# Editing a nanobody against a Cupriavidus DUF2188 protein

The target is a DUF2188 domain-containing protein from Cupriavidus, possibly a single domain of it. The binder, a nanobody, meets a site made of a helix face and neighbouring strands and loop.

Target sequence: MTAPNIHVVLTAHNGWAVEVEGTDGATSHYPSLLEAVAAGEQKARLDGVELFIHGEDGAVRRHHDFRAKD

Starting nanobody: QVQLVESGGGMVQPGGSLRLSCAASGFTFNYYGMSWVRRAPGKGPEWVSYIDSGGSLTDYADSVKGRFTISRDNAKNTLYLQMNSLKPEDTALYYCARVTFSDGSLRFDIWGQGTQVTVSS

Predicted complex (target, then binder):
């Protein structure tokens, strides 16, 4: 059983959001990319999942993998 | 035990360059974003720069943009700050800090002892 991955995306109001993969509307909003990435990294690290950071065009630009290794 | 140890400070004339290093131990370095923070004589802490866990996202205080570059080598558990075009107002004790997030904001939960940078003619 795997927790959902985490995404950092630009919002329509020039802010940034941390979104949980596979959920609709379950987001946290931040005024800057730096804050959203810090929040997203914390969440993904605690959950042991991957973090995907999107650019302004919506494409995934960065990826951080916090999954446990065996 | 979690530890951050800064080095590379010193005295330099205005316009000079220095490179600071921060050696990390006791935690999974590539899981955390990192920051440099400085404290000038008689002043409170001033955030200088941030780098995310993977090294791809960086940000800087306006006072240092274009002159300072943050980087990291996750294979060596080391954070760096390249400081160019140094000014007397850059004189400060420079700390390496580990970034966390709580209560809706960035926090610095682990600090080093600092390395002194002095810029004077």
């Amino acid at each position: 059983m795997t927790a959902p991955n985490i995404h950092v995306v630009l919002t329509a109001h020039n802010g940034w959001a941390v979104e949980v993969e596979g959920t609709d509307g379950a987001t946290s909003h931040y005024p800057s990319l730096l804050e959203a990435v810090a929040a997203g990294e914390q969440k993904a690290r605690l959950d042991g999942v991957e973090l995907f950071i999107h650019g302004e065009d919506g494409a995934v630009r960065r990826h951080h993998d916090f999954r446990a290794k065996d | 035990q979690v530890q951050l140890v800064e080095s590379g400070g010193g005295m330099v004339q205005p316009g000079g360059s220095l490179r600071l290093s921060c050696a990390a131990s006791g935690f999974t370095f590539n899981y955390y974003g990192m920051s440099w923070v400085r404290r000038a004589p008689g002043k409170g802490p001033e955030w200088v720069s941030y780098i995310d866990s993977g090294g791809s996202l960086t940000d800087y205080a306006d006072s240092v943009k274009g002159r300072f570059t943050i980087s990291r080598d996750n294979a060596k558990n080391t954070l760096y700050l390249q400081m160019n075009s140094l000014k007397p107002e850059d004189t400060a004790l420079y700390y390496c800090a580990r970034v966390t997030f709580s209560d809706g904001s960035l926090r610095f939960d682990i600090w080093g002892q600092g390395t002194q940078v002095t810029v004077s003619s």

Numbering runs sequentially along each chain and follows no antibody scheme. The target's helix presents nonpolar Leu34, Val37 and Ala38, then polar Glu41, Gln42 and Arg45. Its Arg62 and His64 lie on a strand, with Phe66 in the loop beyond.

All structures and binding effects here are computed, not measured. Each step edits the template, meaning the best design so far.

## 1. S56N/D59N

In CDR2, Ser56 hydrogen-bonds to target Arg62, and Asp59 rests against target Leu34. What happens when both become asparagine?

Predicted affinity is lower. The variant cannot be placed reliably on the target, so the cause is unclear.

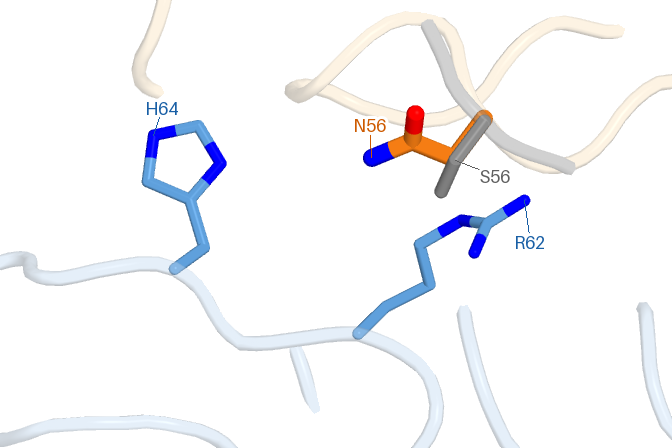
S56N beside target Arg62 and His64, with the old side chain gray, the new one orange and target residues blue. The close-ups each come from a single predicted structure, whose polar contacts are dashed; the description keeps to bonds found in a majority of the models.

## 2. T100I

Thr100 in CDR3 only grazes target Gln42. How does isoleucine fare there?

The edit is expected to hurt. It removes a hydroxyl and adds bulk, but without a dependable pose neither can be blamed.

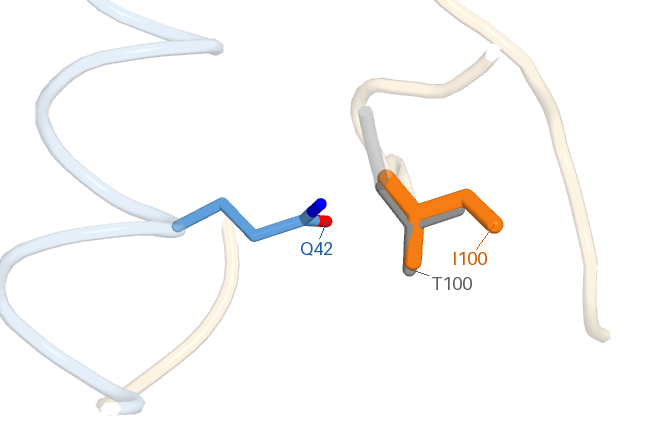
T100I beside target Gln42.

## 3. Y31M/Y32Q

Both CDR1 tyrosines lie against target Arg45. Tyr31 also bonds to it through the backbone and touches target Phe66. What do methionine and glutamine do in their place?

The pair lowers predicted affinity and leaves the pose uncertain. Losing both rings beside target Arg45 may matter, though the edits cannot be separated.

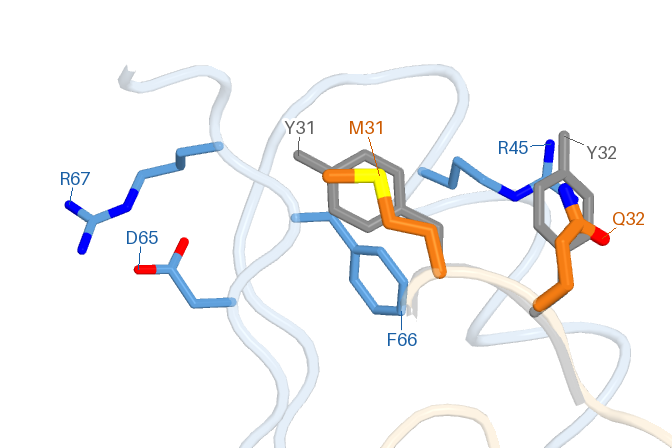
Y31M/Y32Q near target Arg45 and Phe66.

## 4. D52L/S56G

Asp52 in CDR2 bonds to target His64 but sits near the like charge of target Glu41, while Ser56 bonds to target Arg62. What follows from leucine and glycine here?

Predicted affinity is about the same, and the starting design remains the template. Leu52 touches target Glu41, and binder Gly33 and Gly54 gain backbone hydrogen bonds, but Gly56 hardly reaches target Arg62. Relief of repulsion may offset the lost side-chain bonds.

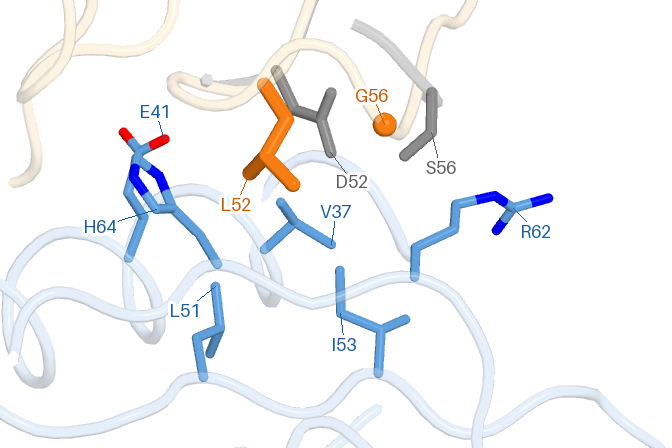
D52L/S56G near target Glu41, Arg62 and His64.

## 5. Y32F/D52G

Binder Tyr32 leans on target Arg45, and Asp52 sits by target Glu41 and His64. What if the first loses its hydroxyl and the second its side chain?

Together the edits are expected to hurt. No trustworthy pose emerges, but removing the acid evidently does not guarantee a gain.

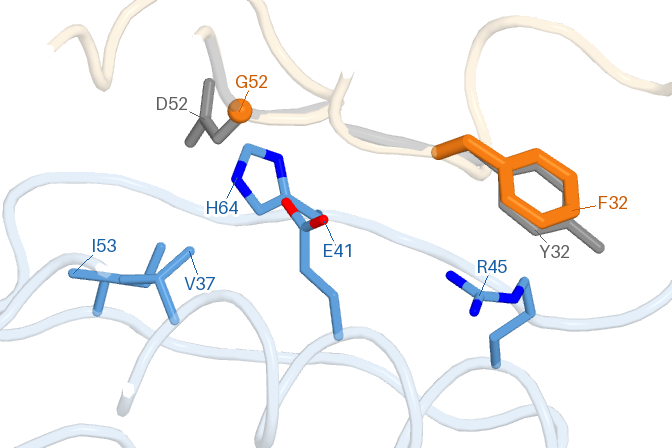
Y32F/D52G laid onto the earlier design's pose, near target Glu41, Arg45 and His64.

## 6. G54L/L106I

Gly54 in CDR2 scarcely meets target His64, and Leu106 in CDR3 covers target Leu34 and Ala38. How do leucine and isoleucine, respectively, compare?

Predicted affinity is higher, and this becomes the template. Leu54 now lies against target His64, while Ile106 keeps the same partners. That histidine gains a backbone hydrogen bond from binder Asn30 and loses its bond to Asp52. Covering its ring plausibly helps, although this step isolates neither edit.

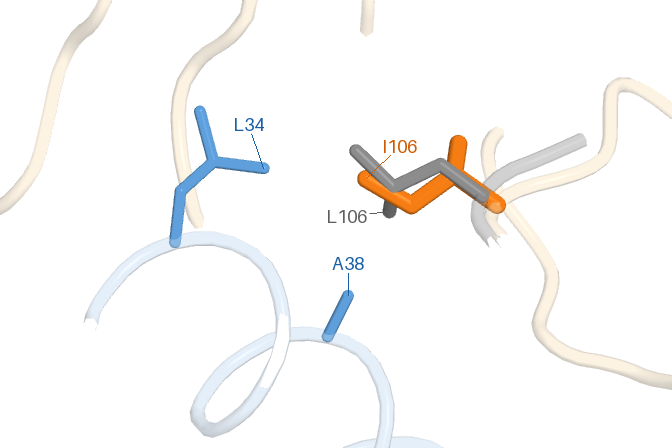
L106I beside target Leu34 and Ala38.

## 7. S53E/F101P

Ser53 in CDR2 bonds to target Glu41 and His64, and Phe101 in CDR3 contacts target Tyr30, Ala38, Ala39 and Gln42. What comes of glutamate and proline?

Predicted affinity is far lower, with no reliable pose. Glutamate could repel target Glu41, and proline could distort CDR3, but both explanations are conjecture.

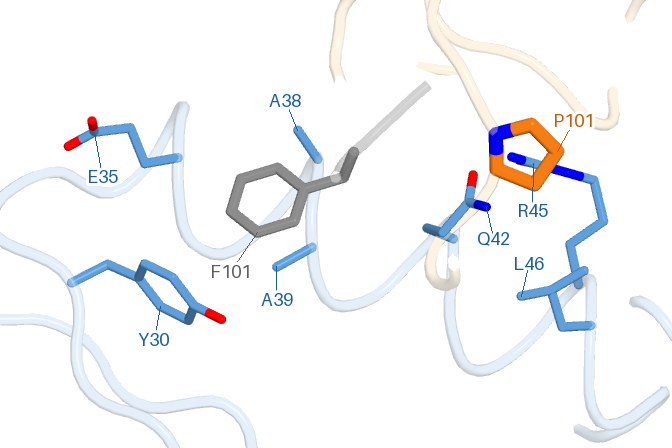
F101P laid onto the earlier design's pose, near target Tyr30, Ala38, Ala39 and Gln42.

## 8. Y31R/Y32W

Binder Tyr31 touches target Arg45 and Phe66, and Tyr32 shares that arginine. How do arginine at 31 and tryptophan at 32 perform?

The pair is expected to help and joins the template. Arg31 keeps the old contacts and adds a hydrogen bond to the backbone of target Phe66, while Trp32 lies against target Arg45. Framework Trp47 reaches target Leu34, and binder Asn30 loses its bond. The new bond or the broader ring, well suited to an arginine neighbour, may be responsible.

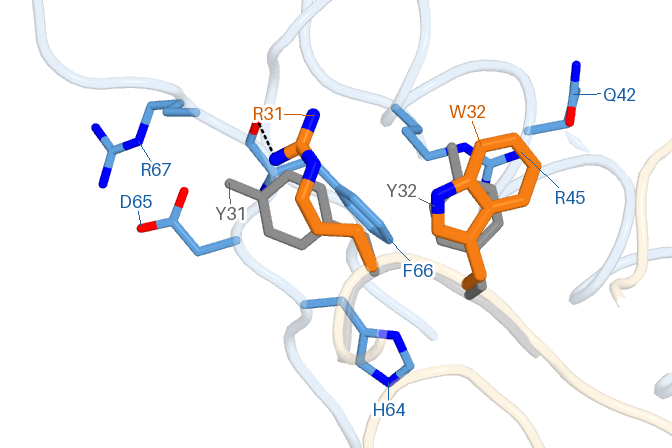
Y31R/Y32W near target Arg45 and Phe66.

## 9. W32Y/D52A

In this template, Trp32 contacts target Arg45, and Asp52, still near target Glu41, again bonds to target His64. What do tyrosine and alanine change?

They give much lower predicted affinity. Tyr32 still meets the arginine, but Ala52 only brushes target Val37 and Glu41. The smaller ring and the lost histidine contact could both contribute.

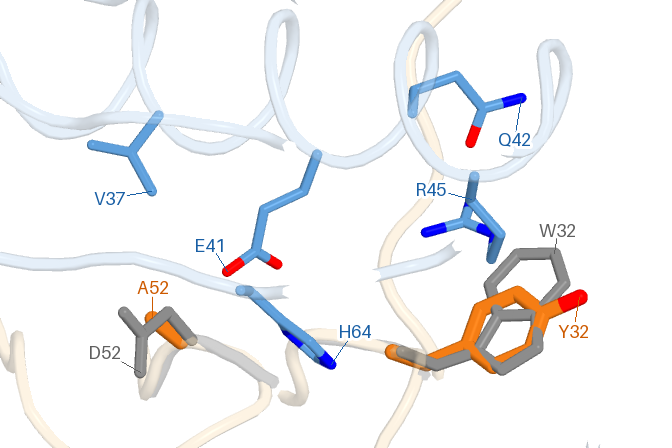
W32Y/D52A near target Val37, Glu41, Arg45 and His64.

## 10. G33T

Gly33 in CDR1 makes only faint contact with target Glu41. What does a threonine side chain do here?

It is expected to hurt badly. Thr33 bonds to target Glu41 through backbone and side chain, while binder Trp47 loses target Leu34. These contacts do not explain so large a drop; perhaps the position needs glycine's small size or flexibility.

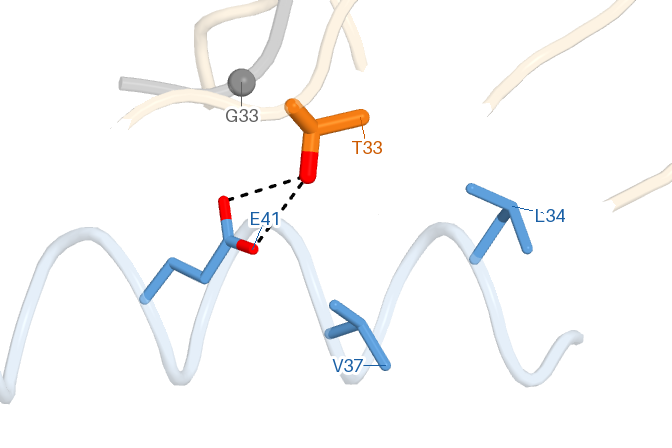
G33T near target Leu34, Val37 and Glu41.

## 11. D52W

Binder Asp52 touches and bonds to target His64, with its charge close to target Glu41. What is the effect of tryptophan alone?

Predicted affinity rises, and the template takes on Trp52. Its ring spans target Val37, Ile53, Arg62, His63 and His64, and it hydrogen-bonds to target Glu41. That glutamate also trades a backbone bond with binder Ser53 for one with Gly33. Bridging helix and strands while replacing repulsion with a bond probably outweighs the contacts lost by binder Arg31 and Leu57.

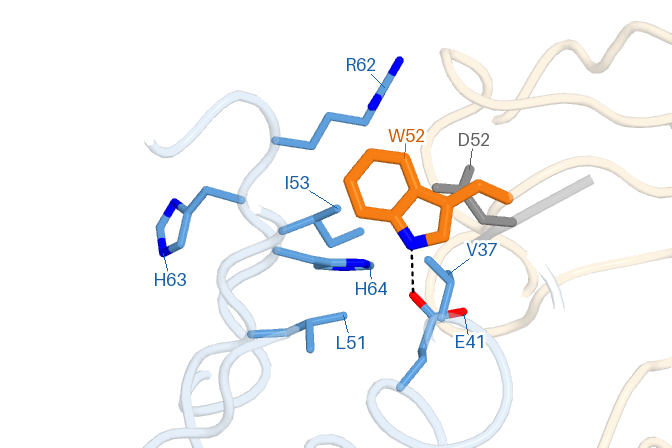
D52W among target Val37, Glu41, Ile53, Arg62, His63 and His64.

## 12. L54G/T100I

Binder Leu54 rests on target His64, and Thr100 skims target Gln42. How does the design respond to glycine and isoleucine?

Predicted affinity falls sharply. Gly54 nearly loses the histidine, and Ile100 adds no contact. Binder residues 30, 31 and 53 gain hydrogen bonds, which apparently cannot compensate. Either edit could be at fault.

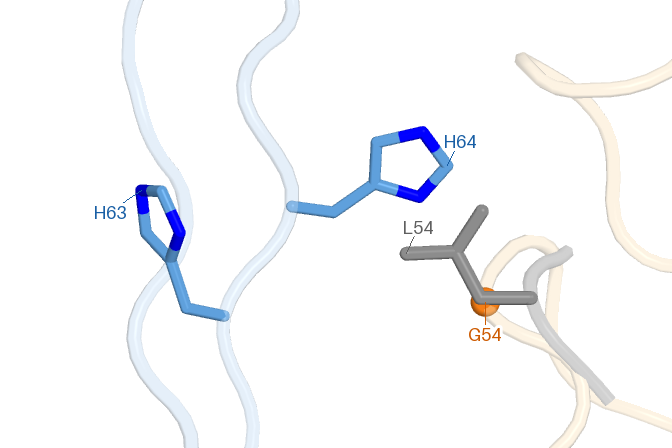
L54G beside target His63 and His64.

## 13. L54G

What if binder Leu54, lying against target His64, becomes glycine while Thr100 stays?

This edit alone makes predicted affinity far lower. Contact with the histidine almost vanishes, and binder Thr28 loses its bond to target Asp70, although bonds form elsewhere. Leucine's nonpolar cover therefore seems important, and probably contributes to the gain in step 6.

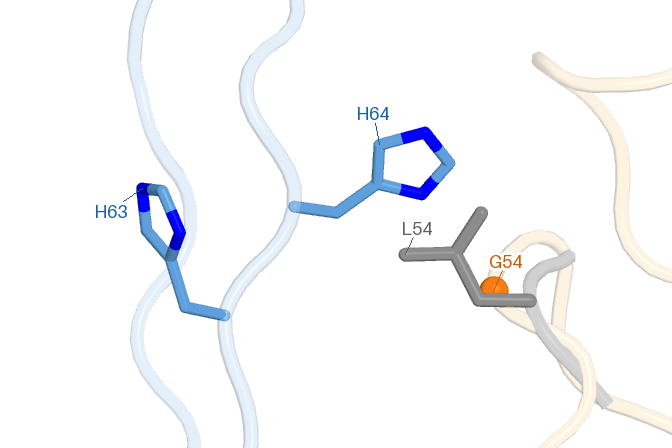
L54G with target His63 and His64.

## 14. S56G/F101S

Binder Ser56 bonds to target Arg62, and Phe101 spreads over target Tyr30, Ala38, Ala39 and Gln42. What happens when both shrink?

Predicted affinity hardly moves, so the template stays. Gly56 bonds to the arginine through its backbone. Ser101 loses the tyrosine but keeps both alanines and gains a backbone bond to target Gln42. Backbone bonds may be standing in for side-chain contacts.

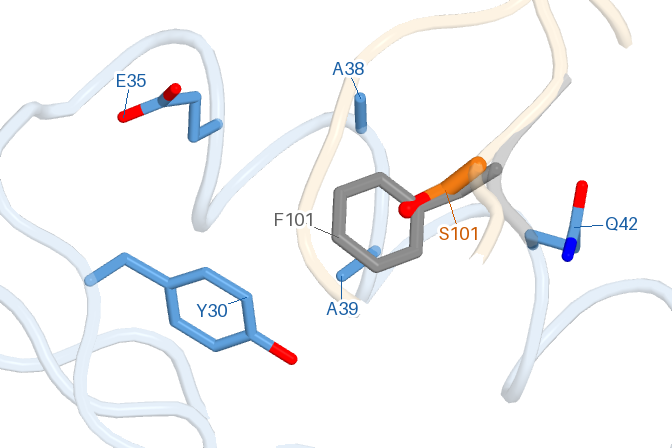
F101S near target Tyr30, Ala38, Ala39 and Gln42.

## 15. F101V

How does valine compare with binder Phe101, which reaches from the target's helix to its Tyr30?

The edit is expected to hurt. Val101 touches target Ala38 and Ala39 and makes a backbone bond to Gln42, much as serine does, so local contacts do not explain the difference. Among shifts elsewhere, binder Trp52 loses its bond to target Glu41, which may contribute.

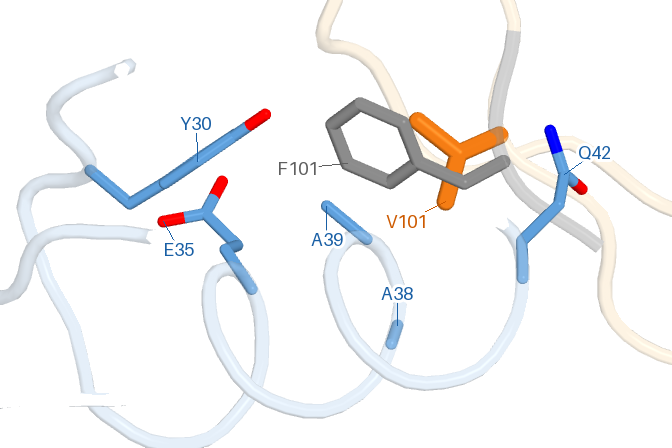
F101V near target Tyr30, Ala38, Ala39 and Gln42.

## 16. F101S

Binder Phe101 still covers target Tyr30 and the adjacent helix. What does serine do without the edit at 56?

Predicted affinity is essentially unchanged, and the template keeps Phe101. Ser101 repeats its contacts from step 14, and Ser56 adds a backbone bond to target Arg62. The ring appears dispensable, so valine's drawback may be its branched shape more than its size.

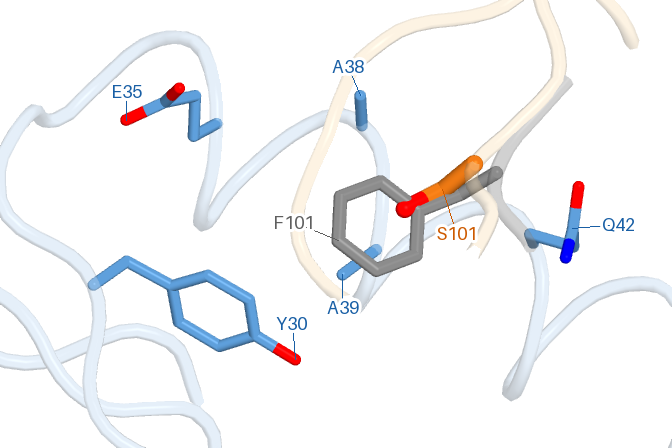
F101S with target Tyr30, Ala38, Ala39 and Gln42.

## 17. R31H/L54G

Binder Arg31 contacts target Arg45 and Phe66, and Leu54 covers target His64. Where do histidine and glycine leave the design?

Its predicted affinity is much lower. His31 keeps the arginine's contacts, but Gly54 barely reaches target His64, and binder Thr28 and Trp47 lose their target partners. Since L54G alone causes a large drop, little can be concluded about His31.

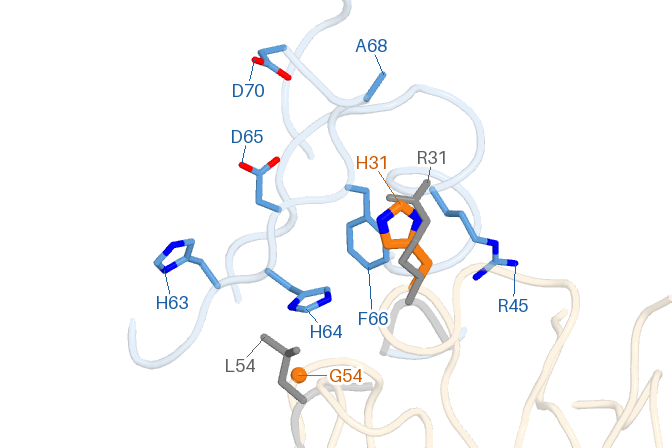
R31H/L54G near target Arg45, His64, Phe66 and Asp70.

## 18. W52I/L54H

Binder Trp52 bridges the target's helix and strands, with Leu54 alongside on target His64. What do isoleucine and histidine bring?

The pair is expected to hurt greatly. His54 still meets target His64, but Ile52 retains only target Val37. Losing the strand contacts and the bond to target Glu41 is a likely cause, though His54 may share the blame.

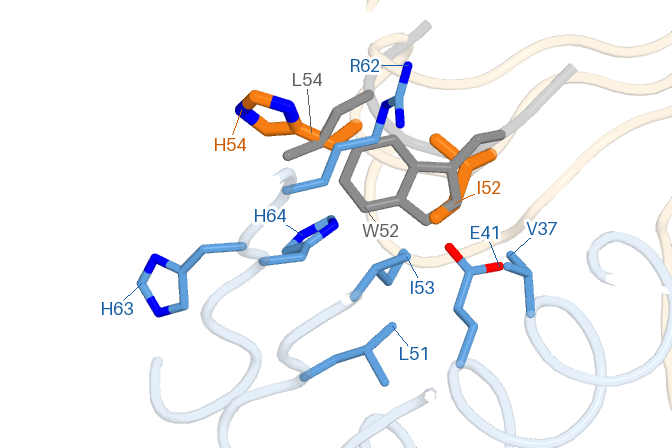
W52I/L54H near target Val37, Glu41, Arg62 and His64.

## 19. W52D/L54G

Binder Trp52 bonds to target Glu41 and, like Leu54, touches target His64. What if both return to their starting residues?

Predicted affinity drops steeply, and the template stands. Asp52 bonds to the histidine but again puts negative charge near target Glu41, while Gly54 offers almost no contact. Binder Arg31 also loses its packing against target Arg45. Reduced cover and renewed repulsion probably combine.

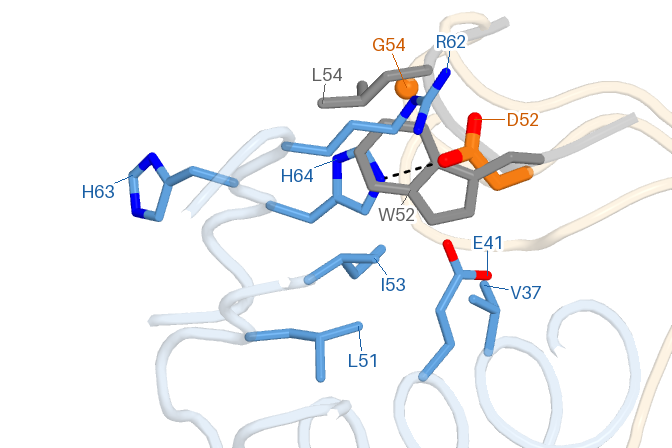
W52D/L54G near target Val37, Glu41, Arg62 and His64.

## The final design

The best design is the template from step 11, carrying Y31R/Y32W/D52W/G54L/L106I. Its predicted affinity is far higher than the starting nanobody's, and its interface is modelled with confidence.

Final nanobody: QVQLVESGGGMVQPGGSLRLSCAASGFTFNRWGMSWVRRAPGKGPEWVSYIWSLGSLTDYADSVKGRFTISRDNAKNTLYLQMNSLKPEDTALYYCARVTFSDGSIRFDIWGQGTQVTVSS

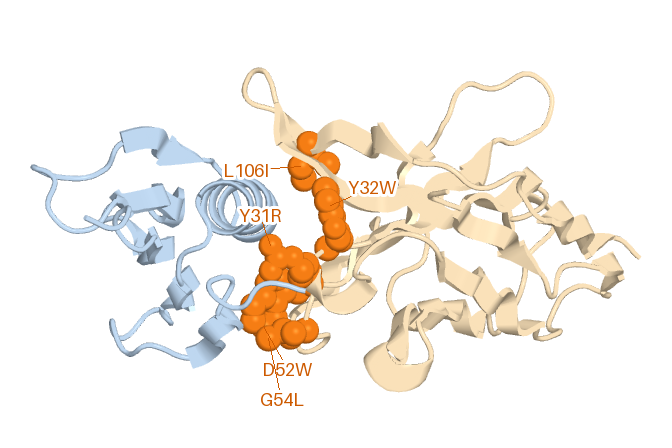
The final complex, with the target pale blue, the binder pale orange and side chains that differ from the start as orange spheres.

## What this target wants

The predictions favor large side chains in CDR2, where the target's helix meets its strands. Tryptophan at binder position 52 spans that junction and donates a hydrogen bond to target Glu41, while leucine at 54 covers target His64. Single edits support both choices.

In CDR1, they favor arginine at 31 with tryptophan at 32, set against target Arg45 and Phe66, though the evidence applies to the pair. Glycine is strongly preferred to threonine at 33. Binder Trp47, Tyr50 and Ile106 surround target Leu34 with largely nonpolar surface, and the hydroxyl-bearing Thr28, Ser53 and Ser56 supply hydrogen bonds, but none of these is tested alone. Position 101 accepts phenylalanine or serine better than valine.

The predictions argue against stripping the side chain from 54 and against an acid at 52, beside target Glu41. Glutamate at 53 with proline at 101 is also disfavored, as is isoleucine at 100. Extra hydrogen bonds alone are a poor guide, since several variants gain them while predicted affinity falls.